Substitutions in a minibinder against a Radiobacillus SpoOB domain protein

The target was the SpoOB alpha-helical domain-containing protein from Radiobacillus, possibly a single domain of it: MKDEEKIVELLSFYRHDWLNDLQLLMGYASMGKMDKVRDKIEAAIEAAKMERRISNLNMSKTALWVISFNWYHSNFRLTFSVFKDYGNLSMFDESIHKQAVEFVQVLERCSDEMEMYEGTFLIQPFNEERTEVILSFQGKFSEEESLRSALDTPDLENVIVEKEEEEIMTCSMSWICDSK

The starting minibinder was: RRDYEAFRRLFNAFMELALENPGPETDRDFDAFMERYEALLRYGDAGPRGREIVDRLYRRYERRFDRWLRRLRRRQ

Computed backbone of the complex, before any changes:
Amino acid sequence: MKDEEKIVELLSFYRHDWLNDLQLLMGYASMGKMDKVRDKIEAAIEAAKMERRISNLNMSKTALWVISFNWYHSNFRLTFSVFKDYGNLSMFDESIHKQAVEFVQVLERCSDEMEMYEGTFLIQPFNEERTEVILSFQGKFSEEESLRSALDTPDLENVIVEKEEEEIMTCSMSWICDSK
Amino acid sequence: RRDYEAFRRLFNAFMELALENPGPETDRDFDAFMERYEALLRYGDAGPRGREIVDRLYRRYERRFDRWLRRLRRRQ
Repeated sequence: MKDEEKIVELLSFYRHDWLNDLQLLMGYASMGKMDKVRDKIEAAIEAAKMERRISNLNMSKTALWVISFNWYHSNFRLTFSVFKDYGNLSMFDESIHKQAVEFVQVLERCSDEMEMYEGTFLIQPFNEERTEVILSFQGKFSEEESLRSALDTPDLENVIVEKEEEEIMTCSMSWICDSK
Repeated sequence: RRDYEAFRRLFNAFMELALENPGPETDRDFDAFMERYEALLRYGDAGPRGREIVDRLYRRYERRFDRWLRRLRRRQ
């Protein structure tokens, strides 16, 4: 796909999400649900702030993957939060992106396509010298041992699998980046 | 992509009837409708698997959608 065609596609996804939000706002406003209107506007502002922050960390492959995740995945939904205004994670971008893609591919192979899996991508200071990146998904995995076995691979380091309830698992990866 | 015209028609039909028949029951029906409509929108852009999830959610709520529309029409 040409670069221009890809950019137009991404702009189309973004516009569609924007129009959906406006439709919902108009419905809530028309029915006098102004608390819902306010809540939705505040959420949109916060999301835009997080997009700005991830874009400022010099990790364009990862940032693009995170921002566009929900447009290209069906039963996996991702929210992201960035608690760092500036930084340079360029040295970690390729590795984090590659591992994140593989991690989700493994989870998708173990998932039930009729179930929903909710995830978070978090970037935060670890200390004054390091940045922590965490990718986590939670959902129903009926074959716990198969999931643990599939995630136990040298391509994916520092994977944590936690059981929350019957068949509900939280699967996480984390990266500690030596960058301020 | 899912057929957004179908989703838009569903939303417009509900909103038209709800606005013409205000009251506490309609208000509760609107809240329940919007909760489910937002779920449909969340997954509707998710490709073939998302379409199947949306279709399952719609089938699960179809009787309720029909009941809401009938109830609103009776108030007119």

Nothing was measured at the bench, so all structures and effects on binding are a model's predictions.

The first candidate carried R42Q, and predicted binding was essentially unchanged. Arg42, in the binder's second helix, had made a backbone hydrogen bond with target Arg77, whereas glutamine only grazed that residue. Neither this bond nor the positive charge seemed essential, and the starting design remained the parent.

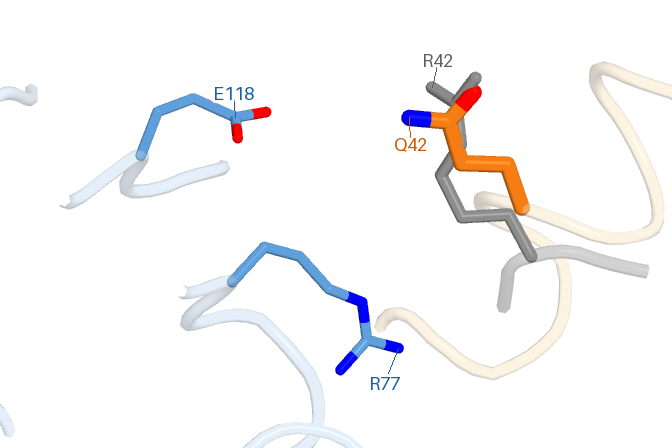
R42Q near target Arg77 and Glu118, with the old side chain in gray, the new one in orange and target residues in blue. The close-ups each come from a single predicted structure, whose polar contacts are dashed; the text counts only contacts that most of the models share.

With A46N, in the loop after the second helix, predicted affinity rose. Alanine had rested against target Ser74, but asparagine found no stable partner, and binder Glu52 lost its contact with target Met114. These changes did not explain the gain. The candidate became the parent.

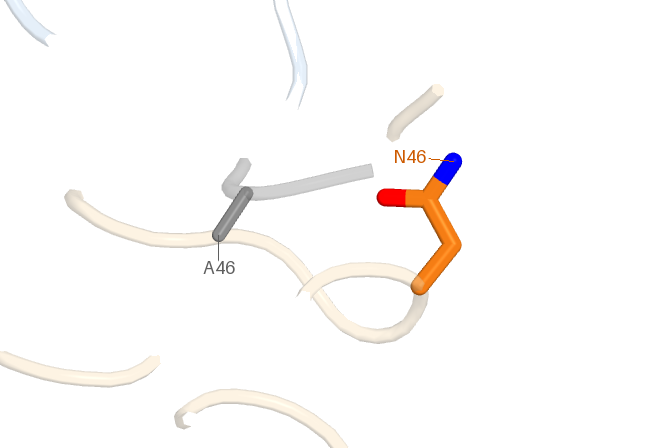
A46N in a superposition of the two designs, with no target residue close enough to show.

D3N was predicted to be tolerated, with no clear gain. Neither aspartate nor asparagine held a contact with the target from this loop near the binder's N-terminus, which may be why removing the charge mattered little. Asp3 stayed.

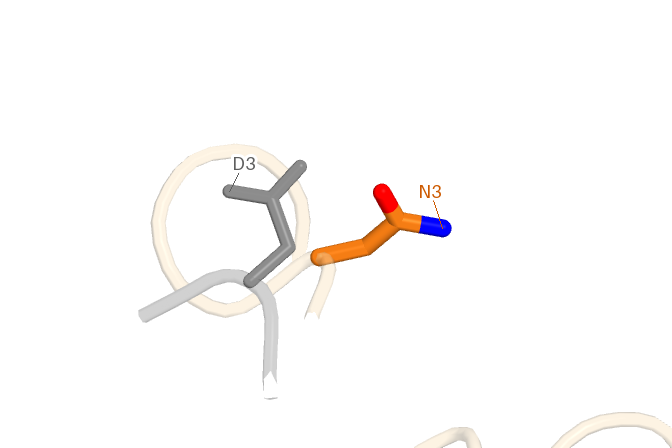
D3N, with no target residue within range.

Predicted affinity fell with N21Y, in the loop following the first helix. Neither side chain engaged the target, but binder Tyr4 lost its packing against target His16. Any effect of the bulky ring was presumably indirect, and the substitution was dropped.

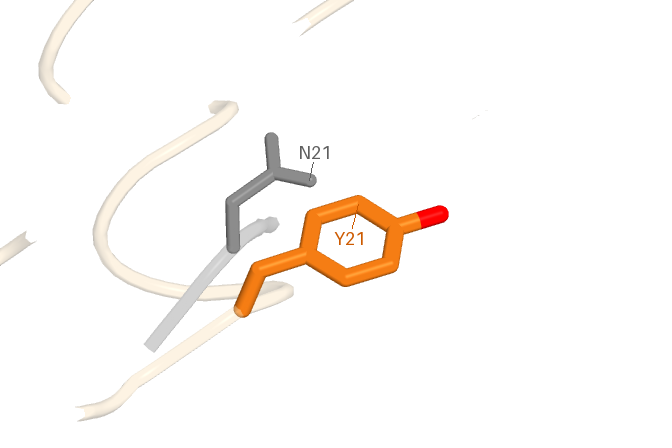
N21Y, with no target residue nearby.

R36W, in the second helix, was computed to be favorable. Position 36 had no lasting target contact before or after. Binder Asn46, however, now packed against target Arg77 and hydrogen-bonded to both it and the backbone of target Ser74. Tryptophan may have helped settle the binder so that this loop could use asparagine's amide, which can both donate and accept hydrogen bonds. The new parent carried A46N/R36W.

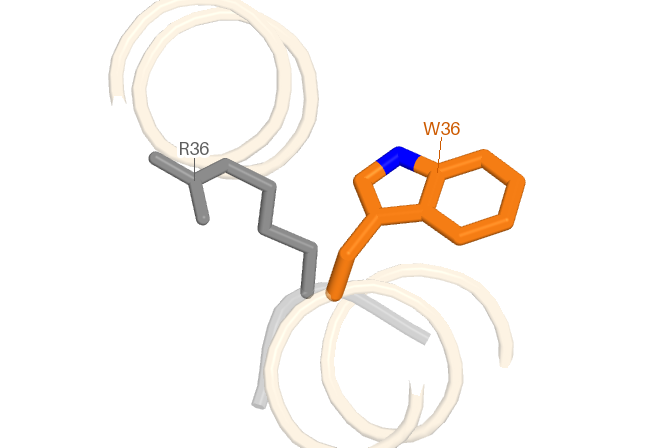
R36W, with no target residue close enough to draw.

R8K/F30L/E38K was predicted to be severely damaging, and the model could no longer place the binder reliably. In the parent, Arg8 of the first helix had packed against target Gln23 and shared a backbone hydrogen bond with it. In the second helix, Phe30 had covered target Gly27, Tyr28, Met31 and Lys33, while Glu38 had packed against target Leu24 and Tyr28, hydrogen-bonded to that tyrosine and formed a salt bridge with target Lys40. Leucine offers less surface than phenylalanine, and a lysine at 38 would face a like charge. Either could have hurt, but the effects could not be separated, and none of the substitutions was kept.

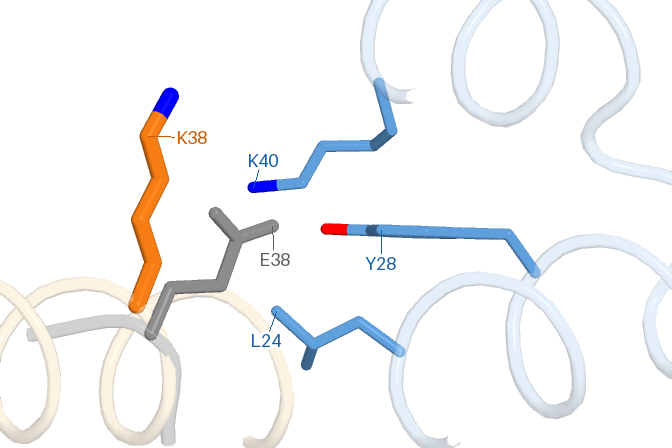
E38K in a superposition of the two designs, beside target Leu24, Tyr28 and Lys40.

For F11R/F30Y/R49L, predicted binding was greatly reduced. Phe11, in the first helix, had lain against target Gln23 and Gly27; arginine instead made a hydrogen bond to the Gln23 backbone. Tyr30 hydrogen-bonded to the backbone of target Gly27 but lost the contact with target Tyr28. In the third helix, Arg49 had packed against target Glu115 and Met116, while leucine met target Asn75, Met114 and Met116. Several neighboring contacts shifted too. The new hydrogen bonds may have been poor compensation for lost aromatic packing, though no single substitution could be blamed. The parent was retained.

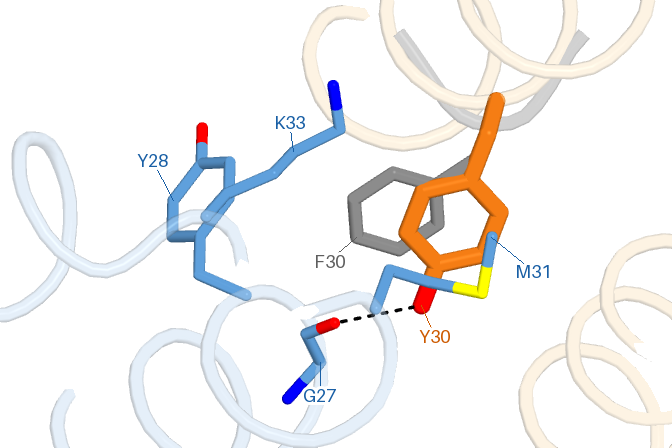
F30Y among target Gly27, Tyr28, Met31 and Lys33.

D3N was tried again, now on the A46N/R36W parent, and predicted affinity barely moved. Position 3 still had no steady partner on the target, and the substitution was again left out.

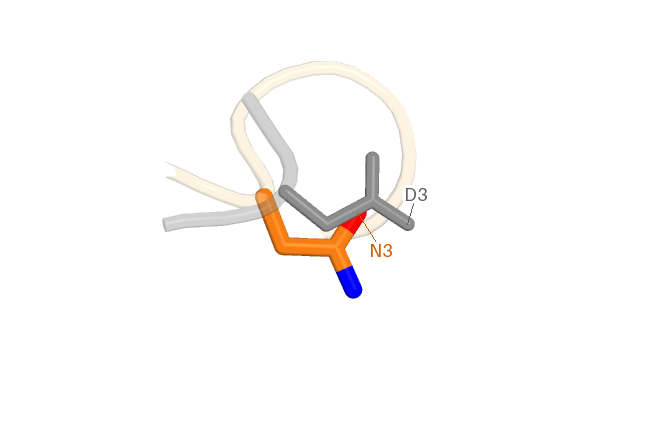
D3N on the A46N/R36W parent, with no target residue in range.

F11Q alone made predicted affinity fall sharply. Glutamine still touched target Gln23 and hydrogen-bonded to its backbone, but no longer covered target Gly27. Binder Tyr37 also lost its hydrogen bond to Gln23, and the contacts of binder Met15 and Leu19 were rearranged. A glycine leaves a flat patch on a helix surface, which a phenyl ring probably covers better than a flexible polar side chain. Phe11 stayed.

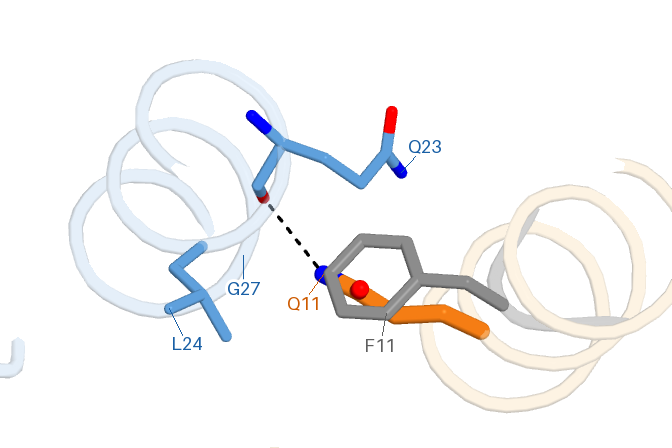
F11Q beside target Gln23, Leu24 and Gly27.

G47E, in the loop before the third helix, was computed to be strongly unfavorable. Glycine had just brushed target Ser74, and glutamate made no stable contact. Elsewhere, binder Glu38 lost its packing against target Tyr28, and binder Arg42 lost its backbone hydrogen bond with target Arg77. Glycine permits backbone angles that other residues adopt poorly, so the loop may have needed it to hold its shape. The candidate was set aside.

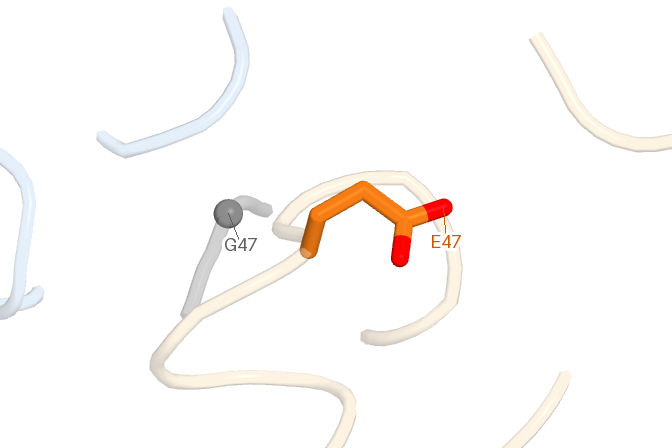
G47E, with no target residue near enough to show.

F7R/A18Y/R67E was predicted to be advantageous. Positions 7 and 67, in the first and third helices, had no persistent target contacts in either form. At position 18 in the first helix, tyrosine packed against target Met31, as alanine had. Aromatic rings pair well with methionine, so the larger surface was a plausible source of the gain, but the other substitutions might have contributed through the binder's fold or charge. All three passed into the new parent.

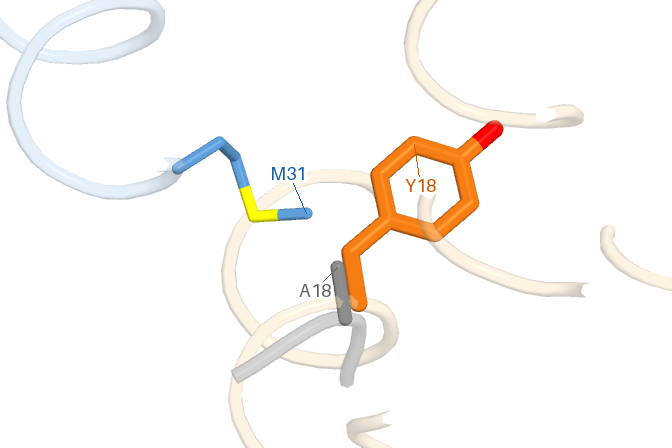
A18Y next to target Met31.

Predicted binding was reduced by F11H/Y18W/D27A. In this parent Phe11 reached target Gln23, Leu24 and Gly27, whereas the smaller, more polar histidine touched only Gln23, to which it hydrogen-bonded. Trp18 did not maintain the contact with target Met31, and Ala27, in the second helix, could not replace aspartate's salt bridge with target Lys33. Binder Leu19 also slipped off target Ser30. Each substitution gave something up, so the cost could not be assigned to one, and all were discarded.

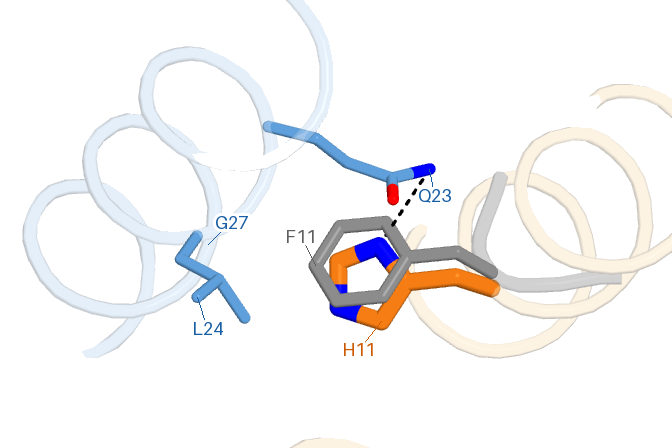
F11H beside target Gln23, Leu24 and Gly27.

R42P caused a large fall in predicted affinity. Arginine's backbone hydrogen bond with target Arg77 disappeared, and proline made only marginal contact there. Glutamine had shed the same bond harmlessly, so proline's tendency to distort a helix was the likelier cause. Consistent with that, contacts changed far along the second helix: binder Asp27 lost its salt bridge with target Lys33, and binder Phe30 left target Gly27. Arg42 was kept.

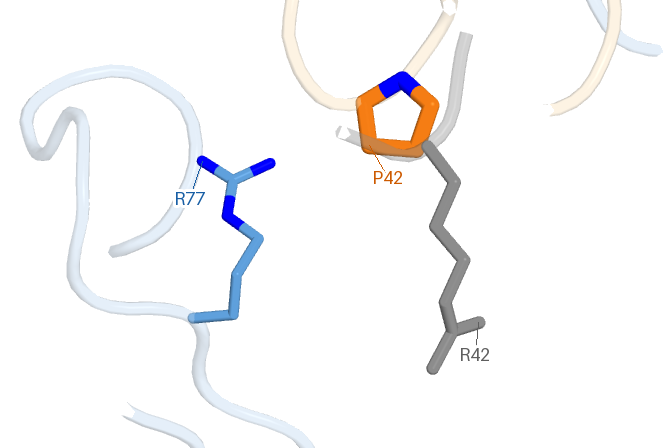
R42P near target Arg77.

D31Q, also in the second helix, was predicted to be highly damaging and left no trustworthy model of the complex. Asp31 had formed a salt bridge with target Lys33, which neutral glutamine cannot make. Since this was the only substitution, the result suggested that a negative charge here was important for positioning the binder. The parent stood.

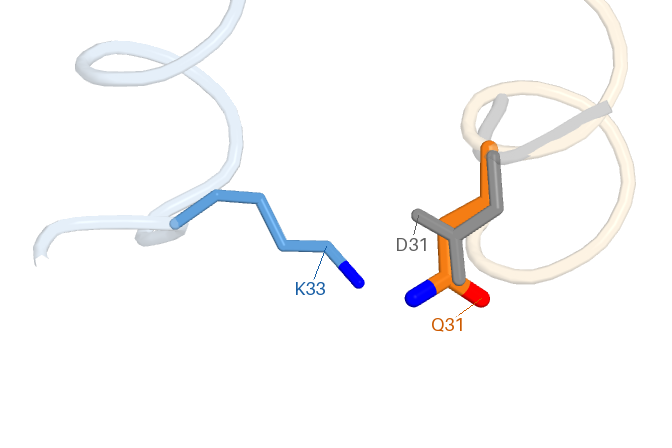
D31Q in a superposition of the two designs, beside target Lys33.

With R2K, in the N-terminal loop, predicted binding stayed about level. Arg2 had packed against target Phe13 and Trp71 and hydrogen-bonded to the backbone of target Asn70 and Trp71. Lysine held none of these contacts, while binder Leu19 gained one with target Met31. Contacts from a chain end, which is often mobile, may be worth less than they look. The substitution was not adopted.

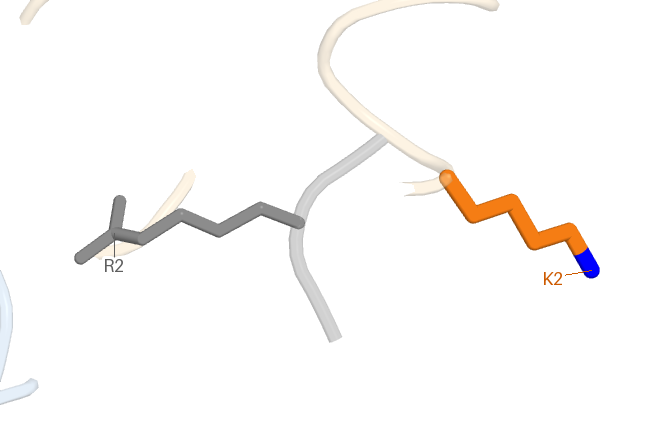
R2K in a superposition of the two designs, with no target residue close enough to draw.

F11W was computed to be unfavorable. Tryptophan packed against target Gln23, Leu24 and Gly27 just as phenylalanine had, but binder Arg8 lost its hydrogen bonds with target His16, Asn20 and Gln23. The larger ring may have nudged the first helix out of position, suggesting that size mattered here as well as aromatic character. Phe11 was retained.

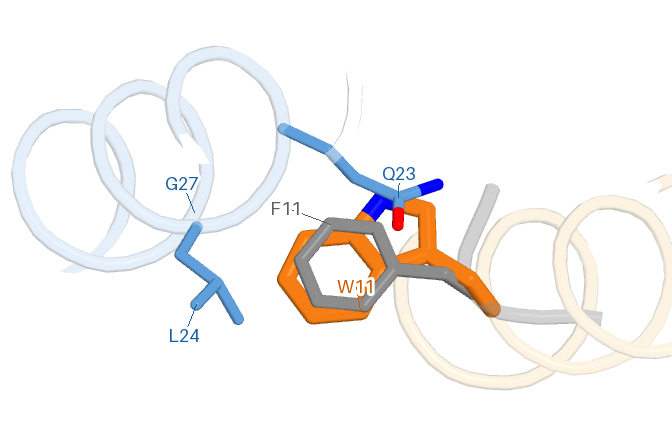
F11W against target Gln23, Leu24 and Gly27.

Predicted affinity fell steeply with F30L/E38G/R49Y, for which no dependable binding arrangement emerged. Leucine removed the ring that had covered target Gly27, Tyr28, Met31 and Lys33. Glycine removed the side chain that had engaged target Leu24, Tyr28 and Lys40, and it tends to weaken helices. Tyrosine could not reproduce the salt bridge Arg49 made in this parent with target Glu115. The individual costs remained unknown, and the candidate was dropped.

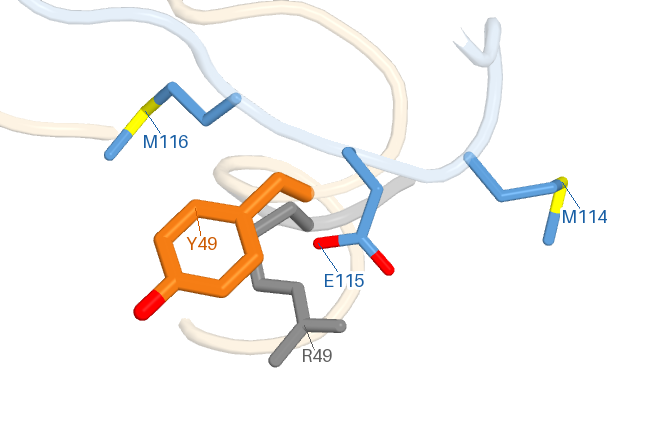
R49Y in a superposition of the two designs, near target Met114, Glu115 and Met116.

The best design overall therefore carried F7R/A18Y/R36W/A46N/R67E. Its predicted binding was greatly improved over the start, and its interface was modelled with confidence. Its sequence was: RRDYEARRRLFNAFMELYLENPGPETDRDFDAFMEWYEALLRYGDNGPRGREIVDRLYRRYERRFDEWLRRLRRRQ

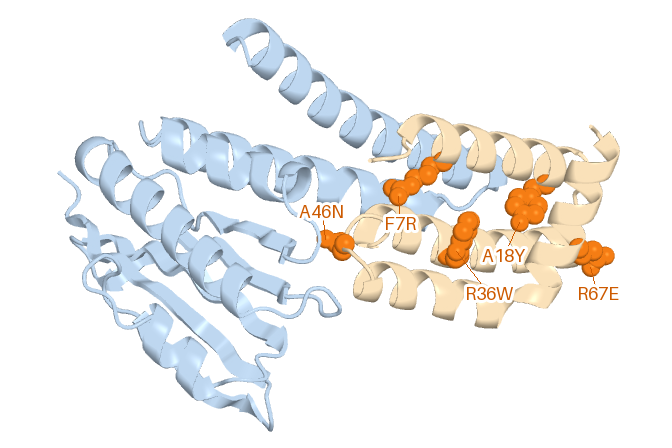
The final complex, with the target in pale blue, the binder in pale orange and the side chains that differ from the start as orange spheres.

The predictions favor a binder that lays hydrophobic side chains along the target helix bearing Gln23, Leu24, Gly27, Tyr28 and Met31. At binder position 11 they prefer phenylalanine to both polar residues and the larger tryptophan. Binder Met15, Tyr18, Phe30, Met34, Tyr37 and Leu41 complete this surface, though none was tested by itself. Beside it, the predictions favor acidic binder residues facing target lysines: most clearly Asp31 against Lys33, and, on evidence from combined substitutions only, Asp27 against Lys33 and Glu38 against Lys40.

At the target's loops and neighboring strand, the favored design offers Asn46 to hydrogen-bond with target Ser74 and Arg77, supported indirectly, it seems, by binder Trp36, and Arg49 to pair with target Glu115. Binder positions 2, 3 and 42 accept conservative or polar replacements. The predictions argue against proline at 42, glutamate in place of Gly47, tyrosine at 21, neutralizing Asp31, and trading aromatic packing over target Gly27 for an extra hydrogen bond.